# Editing a nanobody against an MmcQ/YjbR family protein

The target was an MmcQ/YjbR family DNA-binding protein from Bacillota.

Target sequence: MLDAKSTWKGDIMTYEEVSDYCMAKTGAFVDTPFGPFPICYKVRNRIFLEWYPEGKLTLRCEPVLADYYRRSYPGVVIVGYHCPDRQKPYKNTVYLDRGLEERLIWDMIDISYEEAVKRLTKQDRNKLLDLERKELGL

Starting nanobody, numbered sequentially along the chain: QVQLQESGGGLVQPGGSLRLSCAASGTLIFITTNGWYRQAPGKERELVASINFLDEEFYAESVEGRFTISRDNVKNTLYLQMNSLKPEDTAMYYCRDRSRGSWGQGTQVTVSS

Modelled complex:
């Protein structure tokens, strides 16, 4: 007999949890370049997460995987909110309160940070690696 | 939920070699920063080696040139190749996913003189 709890969804991630996760990434800082919202998490001068007050996040993702997420989780992962047409293939917006597994949200944040770092200049990336060495105590 | 399981520790003579493995689930090691730490009795846990998503490798001075960190993205497994082992390398070795803050259970390495 199936356990009724086998269909249980986990708790909704909080702003504090998302913020703590973003801020633990090397070189991450917070900024509000567009007004009080979205709250933006950046590495050097590249945004890797935008937080909107309706409990949604806008994140970077390469186009093939971005499309896969949108098709796999309709109504939960949508094309980037307030995103210019040129950028739409590269950005998704995810709703934190529509049942997406927490592990997938953490993955999407990691992917977004990785995409931001990979697009830095060689000079900026080297500065980031120097910071990472210091954080490791080396 | 992230789970990390170390293996490959054991007893070895000075100058010997061991290869540690850390099998990961609940996280993708190629998009996170991962590392090996060790703790000898009565000492604080210290970094041994780290590898990030750009494949940049970082080593503690005490092990540089002797230890090599690597990973197999298909197996989602982190490795530490330890060569030219010394008695001072004796410790419990832990793998860590720095992105999620998770630790493994540890595997004991003992280098007896």
């Amino acid at each position: 007999m199936l356990d009724a709890k086998s269909t249980w969804k986990g708790d909704i991630m909080t702003y504090e949890e998302v913020s703590d996760y973003c801020m633990a990434k090397t070189g991450a800082f917070v900024d509000t370049p567009f007004g009080p919202f979205p709250i933006c998490y950046k590495v050097r001068n590249r945004i890797f997460l935008e937080w909107y007050p309706e409990g949604k996040l806008t994140l970077r993702c390469e186009p093939v995987l971005a499309d896969y997420y949108r098709r796999s989780y309709p109504g939960v992962v949508i094309v980037g909110y307030h995103c210019p047409d040129r950028q739409k293939p590269y950005k998704n917006t995810v709703y934190l309160d529509r049942g997406l597994e927490e592990r997938l949200i953490w993955d999407m944040i990691d992917i977004s940070y990785e995409e931001a770092v990979k697009r830095l200049t060689k000079q900026d990336r080297n500065k980031l690696l120097d910071l990472e060495r210091k954080e490791l105590g080396l | 939920q992230v789970q990390l399981q170390e293996s490959g520790g054991g007893l070895v003579q000075p100058g010997g070699s061991l290869r540690l493995s850390c099998a990961a689930s609940g996280t993708l090691i190629f998009i996170t920063t991962n590392g090996w730490y060790r703790q000898a009795p009565g000492k604080e846990r210290e970094l041994v080696a780290s590898i990030n998503f750009l494949d940049e490798e970082f080593y503690a001075e005490s092990v540089e040139g002797r230890f090599t960190i690597s990973r197999d993205n298909v197996k989602n497994t982190l490795y530490l190749q330890m060569n030219s082992l010394k008695p001072e390398d004796t410790a419990m070795y832990y793998c860590r996913d720095r992105s999620r803050g998770s630790w493994g259970q540890g595997t004991q390495v003992t280098v007896s003189s």

Every structure and every effect on binding described here came from computation, not experiment.

## 1. Ile31→Leu, Asn52→Val, Phe53→Met and Ser99→Arg

In the binder's CDR2, Asn52 hydrogen-bonded to target Glu132, and Phe53 lay against target Tyr113, Glu114, Val117 and Lys118. Ile31 in CDR1 and Ser99 in CDR3 only grazed the surface around target Asp110. The prediction was that these edits together weakened binding, so the starting design remained the parent, the best design so far.

Arg99 formed salt bridges with target Asp107 and Asp110, but Val52 could not keep the hydrogen bond, Met53 shifted toward target Leu128 and Leu129, and binder Arg100 left target Tyr21. The losses probably outweighed the gains, though no single edit could be blamed.

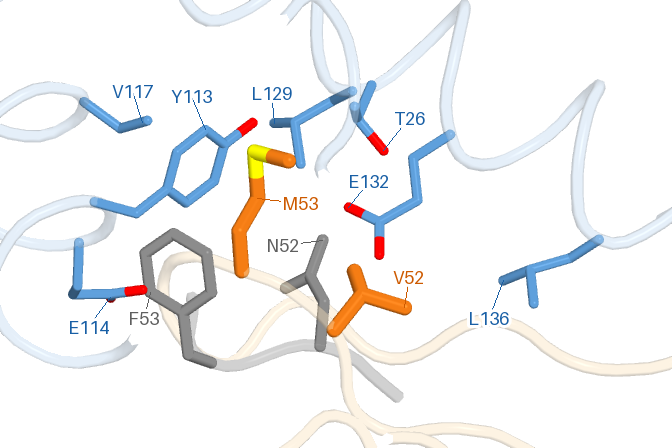
Phe53→Met and Asn52→Val, with old side chains in gray, new ones in orange, and target residues including Tyr113, Val117 and Glu132 in blue. Each close-up shows one of several predicted models, with close polar atoms joined by dashes; only those that persist from model to model count as bonds in the text.

## 2. Arg100→Tyr

Arg100 in CDR3 formed salt bridges with target Asp107 and Asp110, rested against Tyr21 and Trp106, and hydrogen-bonded to that tyrosine. When evaluated, the edit hurt predicted binding and was dropped.

Tyr100 found no lasting contact. A neutral ring apparently could not replace arginine, whose long chain and positive tip suit a patch that is both aromatic and acidic.

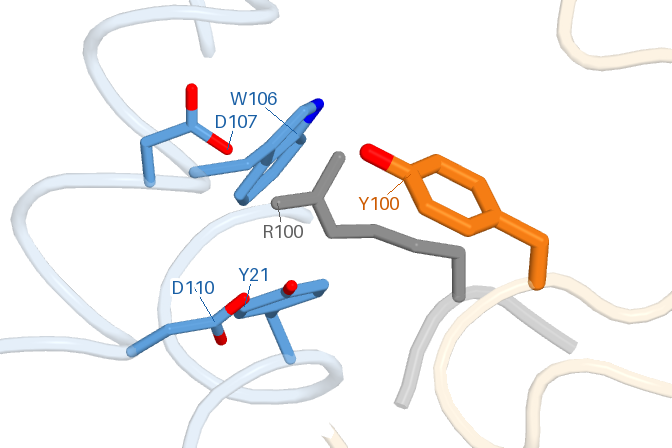
Arg100→Tyr beside target Tyr21, Trp106, Asp107 and Asp110.

## 3. Arg100→His

Histidine next replaced the same arginine at the target's aromatic and acidic patch. With this edit, the target was expected to find the nanobody a looser partner than the parent.

His100 kept the hydrogen bond and packing with target Tyr21 but lost Trp106 and both aspartates. It was probably too short, and too seldom charged, to do the whole job.

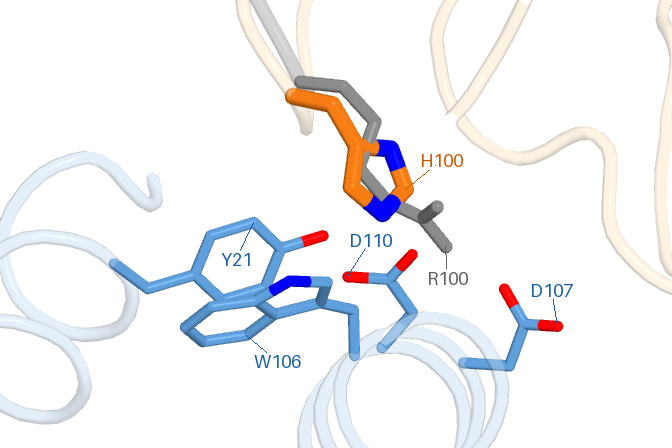
Arg100→His beside target Tyr21, Trp106, Asp107 and Asp110.

## 4. Leu54→Lys

Leu54 in CDR2 leaned against target Arg125. Against the parent, the lysine variant was computed to be far worse.

No reliable complex emerged, so the cause could only be inferred. Leucine can lie along an arginine's hydrocarbon stem, whereas lysine would bring a positive charge close to target Arg125 and Lys118.

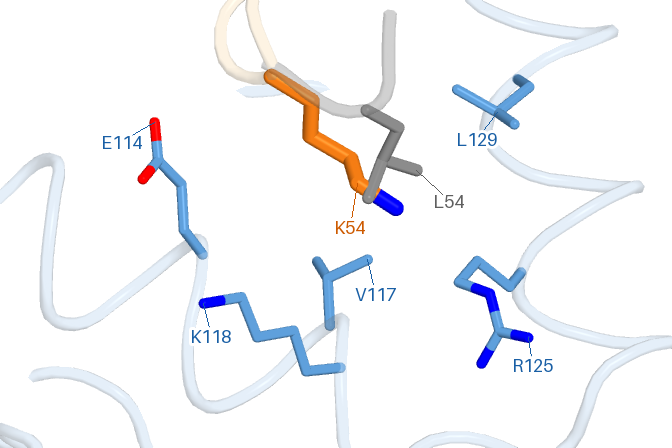
Leu54→Lys among target residues including Lys118, Arg125 and Leu129.

## 5. Gly26→Arg, Phe53→Glu, Phe58→Pro and Arg98→Asp

Gly26 in CDR1 brushed target Arg103. In CDR2, Phe53 covered the target helix around Val117, and Phe58 met target Glu132, Arg133, Leu136 and Leu138. Arg98 in CDR3 formed a salt bridge with target Glu132 and touched Leu136. The forecast for this combination was greatly weakened binding.

The nanobody could not be placed with confidence. Removing both aromatic rings while setting acids near target Glu114 and Glu132 plausibly undid the interface, but the separate contributions were unknown.

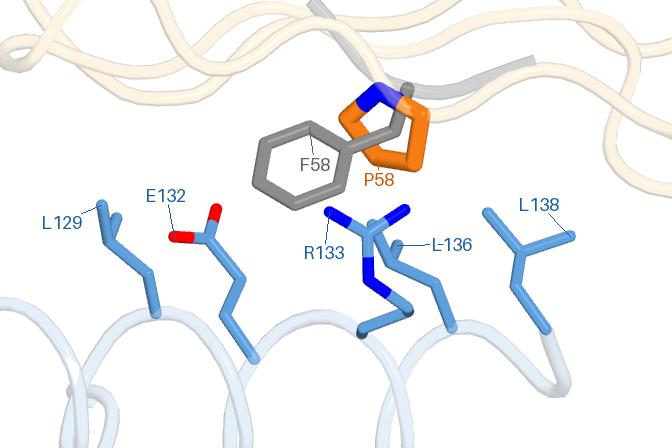
Phe58→Pro, with the variant laid onto the parent's pose, near target Glu132, Arg133, Leu136 and Leu138.

## 6. Gly26→Glu

Binder Gly26 sat at the rim, in faint contact with target Arg103. Glutamate was assessed there and reduced predicted binding.

Despite their opposite charges, Glu26 formed no stable pair with that arginine. Farther away, binder Arg98 lost its packing on target Leu136, and binder Arg100 its salt bridge to target Asp110. Replacing a flexible glycine may have altered the loop and the nanobody's seating.

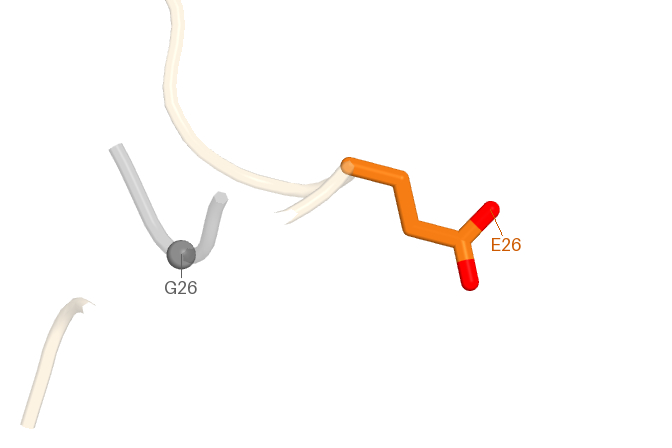
Gly26→Glu, with the parent laid onto the new pose and no target residue close enough to draw.

## 7. Phe58→Ile

The ring of binder Phe58 spanned target Glu132, Arg133, Leu136 and Leu138. With isoleucine built in, the nanobody was predicted to be a much looser partner.

The variant had no dependable bound arrangement. Hydrophobicity alone seemed insufficient here: a smaller, branched side chain probably could not cover the surface that a flat ring did.

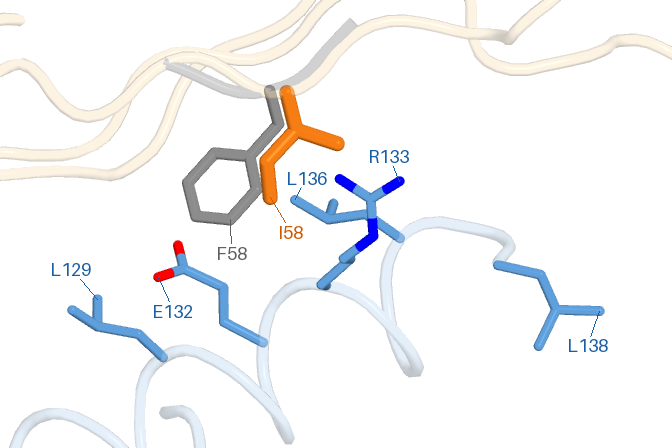
Phe58→Ile with target Leu129, Glu132, Arg133, Leu136 and Leu138.

## 8. Ser50→Asp

Ser50 in CDR2 was tucked against target Leu136. In the computed comparison with the parent, aspartate came out worse.

Asp50 still touched that leucine, but its carboxylate lay close to target Glu132. Repulsion between the negative charges was the likely cost.

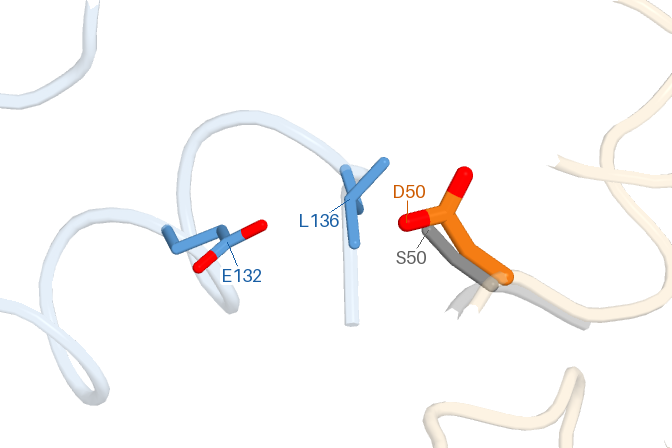
Ser50→Asp next to target Glu132 and Leu136.

## 9. Ser99→Gln

Ser99 in CDR3 made only glancing contact with target Tyr21, Lys25 and Asp110. The estimate was that glutamine left binding about unchanged, and the parent was retained.

Gln99 packed against target Tyr21 and Lys25, hydrogen-bonding to the lysine and to the tyrosine's backbone. The cost of ordering a flexible polar side chain and stripping away its water may have cancelled these gains.

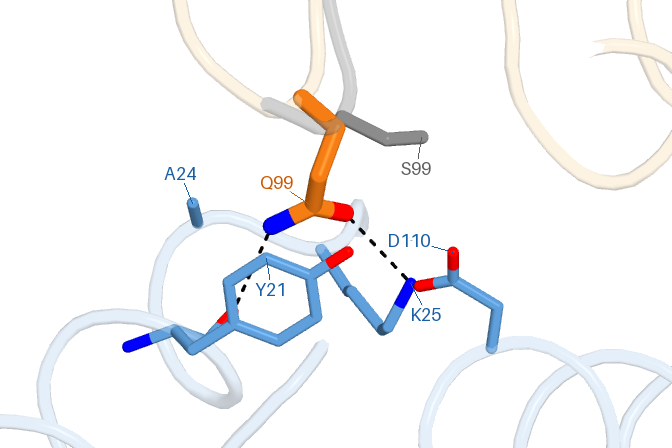
Ser99→Gln with target Tyr21, Ala24, Lys25 and Asp110.

## 10. Gly26→Gln

A neutral amide replaced the CDR1 glycine that skimmed target Arg103. On evaluation, the edit hurt modelled binding.

Gln26 had no consistent partner, although binder Thr33 gained a hydrogen bond to target Glu132. The contacts did not explain the decline. Since glutamate had also fared worse, losing glycine's backbone freedom seemed a likelier cause than charge.

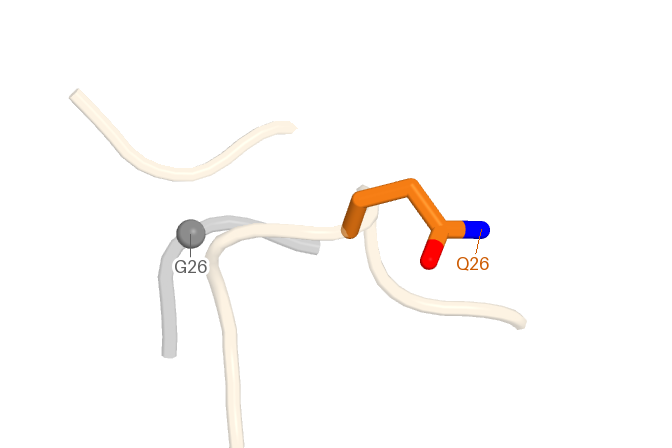
Gly26→Gln, with the parent laid onto the new pose and no target residue within drawing range.

## 11. Phe53→Met, Glu56→His, Phe58→Ile and Ser99→Ala

In CDR2, Phe53 sat on the target helix around Val117, Glu56 on target Leu129, and Phe58 on the patch around target Leu136. Ser99 in CDR3 lightly touched target Tyr21, Lys25 and Asp110. Given these edits, the target was expected to hold the nanobody far more loosely.

No trustworthy pose was found. Phe58→Ile had caused a large drop alone and could have been enough here, leaving the effects of the other edits unresolved.

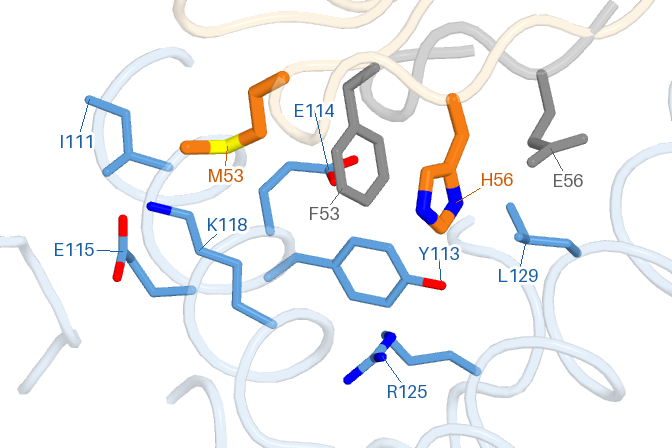
Phe53→Met and Glu56→His with target residues including Tyr113, Glu114, Lys118 and Leu129.

## 12. Ser50→Arg

Arginine replaced the small CDR2 serine that touched target Leu136. Relative to the parent, the predicted result was far worse.

The bound position became uncertain. A positive charge might have complemented target Glu132, but arginine was probably too bulky for the space.

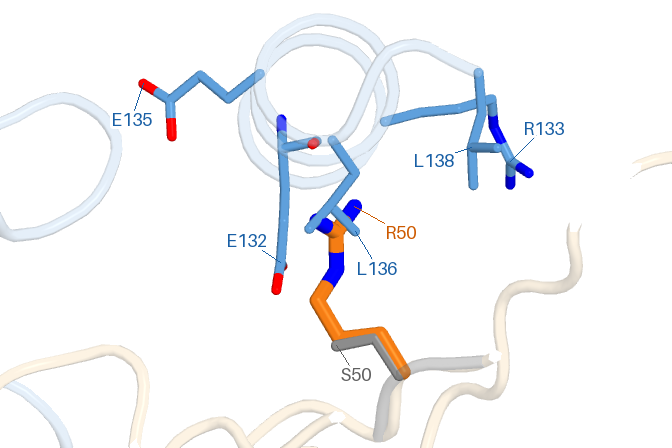
Ser50→Arg, with the variant laid onto the parent's pose, near target Glu132, Glu135 and Leu136.

## 13. Tyr59→Ala

Tyr59 in CDR2 only just reached target Leu138. Trimming it to alanine was predicted to weaken binding.

Ala59 kept that marginal contact, and binder Ile31 gained packing on target Asp107, so the contacts offered no explanation. The tyrosine may have supported the nanobody's own structure beside Phe58.

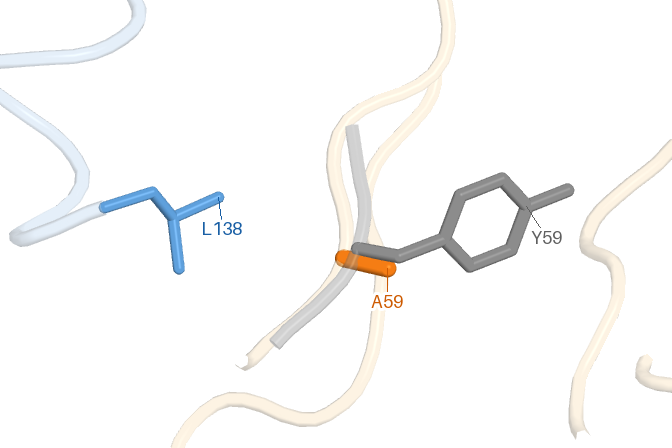
Tyr59→Ala near target Leu138.

## 14. Ser50→Glu

Binder Ser50, resting on target Leu136, was exchanged for glutamate. Binding was computed for this variant, and the edit hurt it.

Like aspartate, Glu50 preserved the leucine contact while placing a negative charge near target Glu132. The longer side chain apparently did not escape the repulsion.

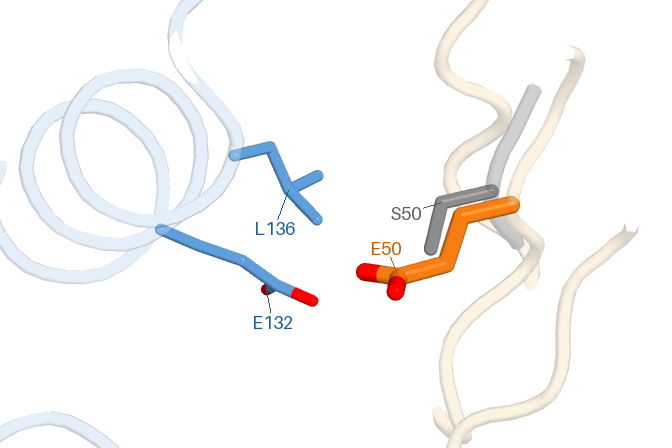
Ser50→Glu next to target Glu132 and Leu136.

## 15. Ser99→Asn

Asparagine replaced the CDR3 serine that grazed target Tyr21, Lys25 and Asp110. With this edit, the nanobody was predicted to be a tighter partner, and the variant became the parent.

Asn99 hydrogen-bonded to target Asp110. Its amide seemed to have a suitable reach for that carboxylate, whereas the longer glutamine had engaged target Tyr21 and Lys25 without net benefit.

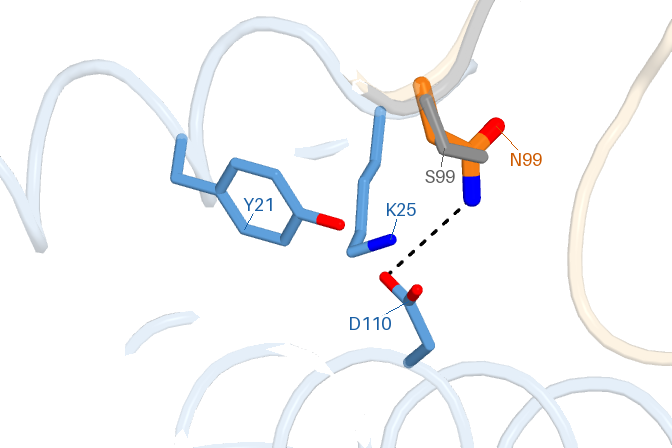
Ser99→Asn with target Tyr21, Lys25 and Asp110.

## 16. Leu28→Ile

In the parent carrying Asn99, Leu28 of CDR1 brushed target Asp107. Set against that parent, the isoleucine variant was computed to be better and was carried forward.

Ile28 itself held no steady contact. Instead, binder Ile29 settled against target Asp107, and binder Thr32 hydrogen-bonded to target Glu114. Meanwhile, binder Ile31 lost packing on target Asp110 and Ile111, as did binder Ser50 on target Leu136. The benefit was probably indirect, with branching nearer the backbone reshaping CDR1.

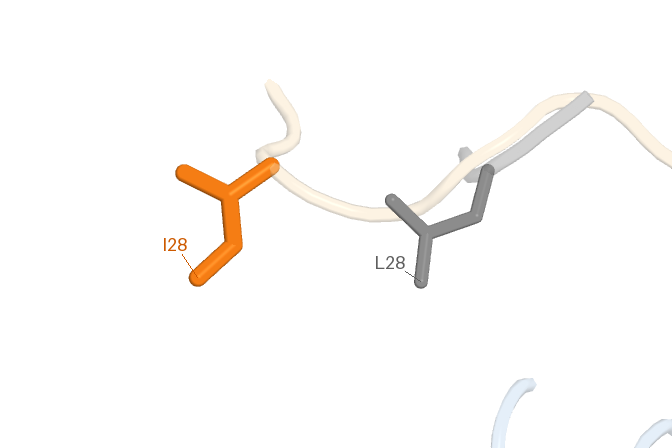
Leu28→Ile, with the parent laid onto the new pose and no target residue near enough to show.

## 17. Ile29→Leu, Phe30→Ser, Glu56→Val and Gly101→Asn

In the parent carrying Ile28 and Asn99, Ile29 of CDR1 touched target Asp107, and Glu56 of CDR2 lay on target Leu129. Phe30 in CDR1 and Gly101 in CDR3 had no persistent contact. The prediction was that these edits together strengthened binding, and all were kept.

Val56 stayed on target Leu129, Ser30 grazed target Glu114, and Leu29 and Asn101 had no regular partner. Binder Ile28 gained packing on target Asp107, and binder Ile31 on both Asp107 and Asp110. The binder gave up the Thr32 hydrogen bond, the Phe53 contact with target Lys118, and the Arg98 salt bridge to target Glu132. Valine may have suited a leucine neighbour better than glutamate did, and CDR1 may have fitted more closely, but no edit was tested alone.

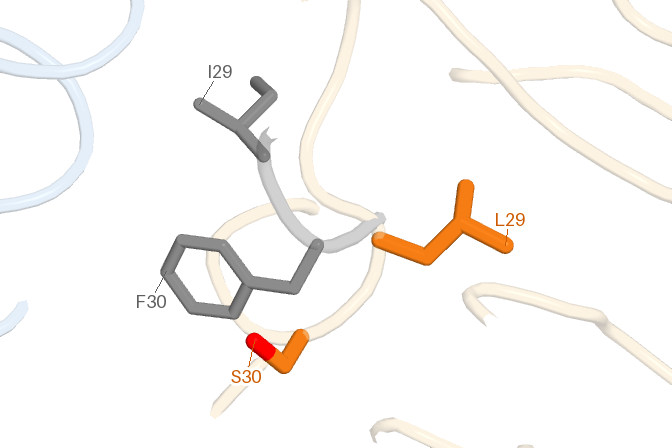
Ile29→Leu and Phe30→Ser, with the parent laid onto the new pose and no target residue close enough to draw.

## What the target wanted from a binder

Variant 17 was the best design overall, with far better predicted binding than the start. It carried Leu28→Ile, Ile29→Leu, Phe30→Ser, Glu56→Val, Ser99→Asn and Gly101→Asn.

Final sequence: QVQLQESGGGLVQPGGSLRLSCAASGTILSITTNGWYRQAPGKERELVASINFLDVEFYAESVEGRFTISRDNVKNTLYLQMNSLKPEDTAMYYCRDRNRNSWGQGTQVTVSS

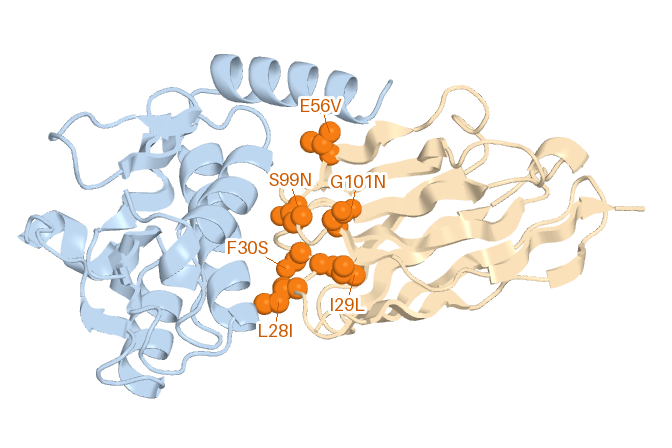
The whole final complex, with the target in pale blue, the binder in pale orange, and side chains that differ from the start as orange spheres.

The predictions favored hydrophobic cover for the target's C-terminal region. Binder Phe58 and framework Leu47 covered target Leu136 and Leu138, with a small, neutral Ser50 alongside. Binder Val56 met target Leu129, Leu54 lay along target Lys118 and Arg125, and Phe53 sat on target Tyr113, Glu114 and Val117. Single edits supported the choices at binder positions 50, 54 and 58, whereas Phe53 was only changed in combinations and Leu47 never was.

Polar contacts addressed the target's acids. In the final model, binder Thr33 and Asn52 hydrogen-bonded to target Glu132, Arg98 paired with target Glu135, and the short amide of Asn99 reached target Asp110. Arginine was preferred at binder position 100, although it ended up packing on target Tyr21 and Trp106 without its earlier salt bridges. In CDR1, the branched Ile28 and Ile31 lay against the target helix bearing Asp107.

The predictions disfavored acids or a bulky arginine at binder position 50, lysine at 54, isoleucine at 58, and tyrosine or histidine at 100. They also favored keeping binder Gly26 and Tyr59, even though both had scarcely touched the target.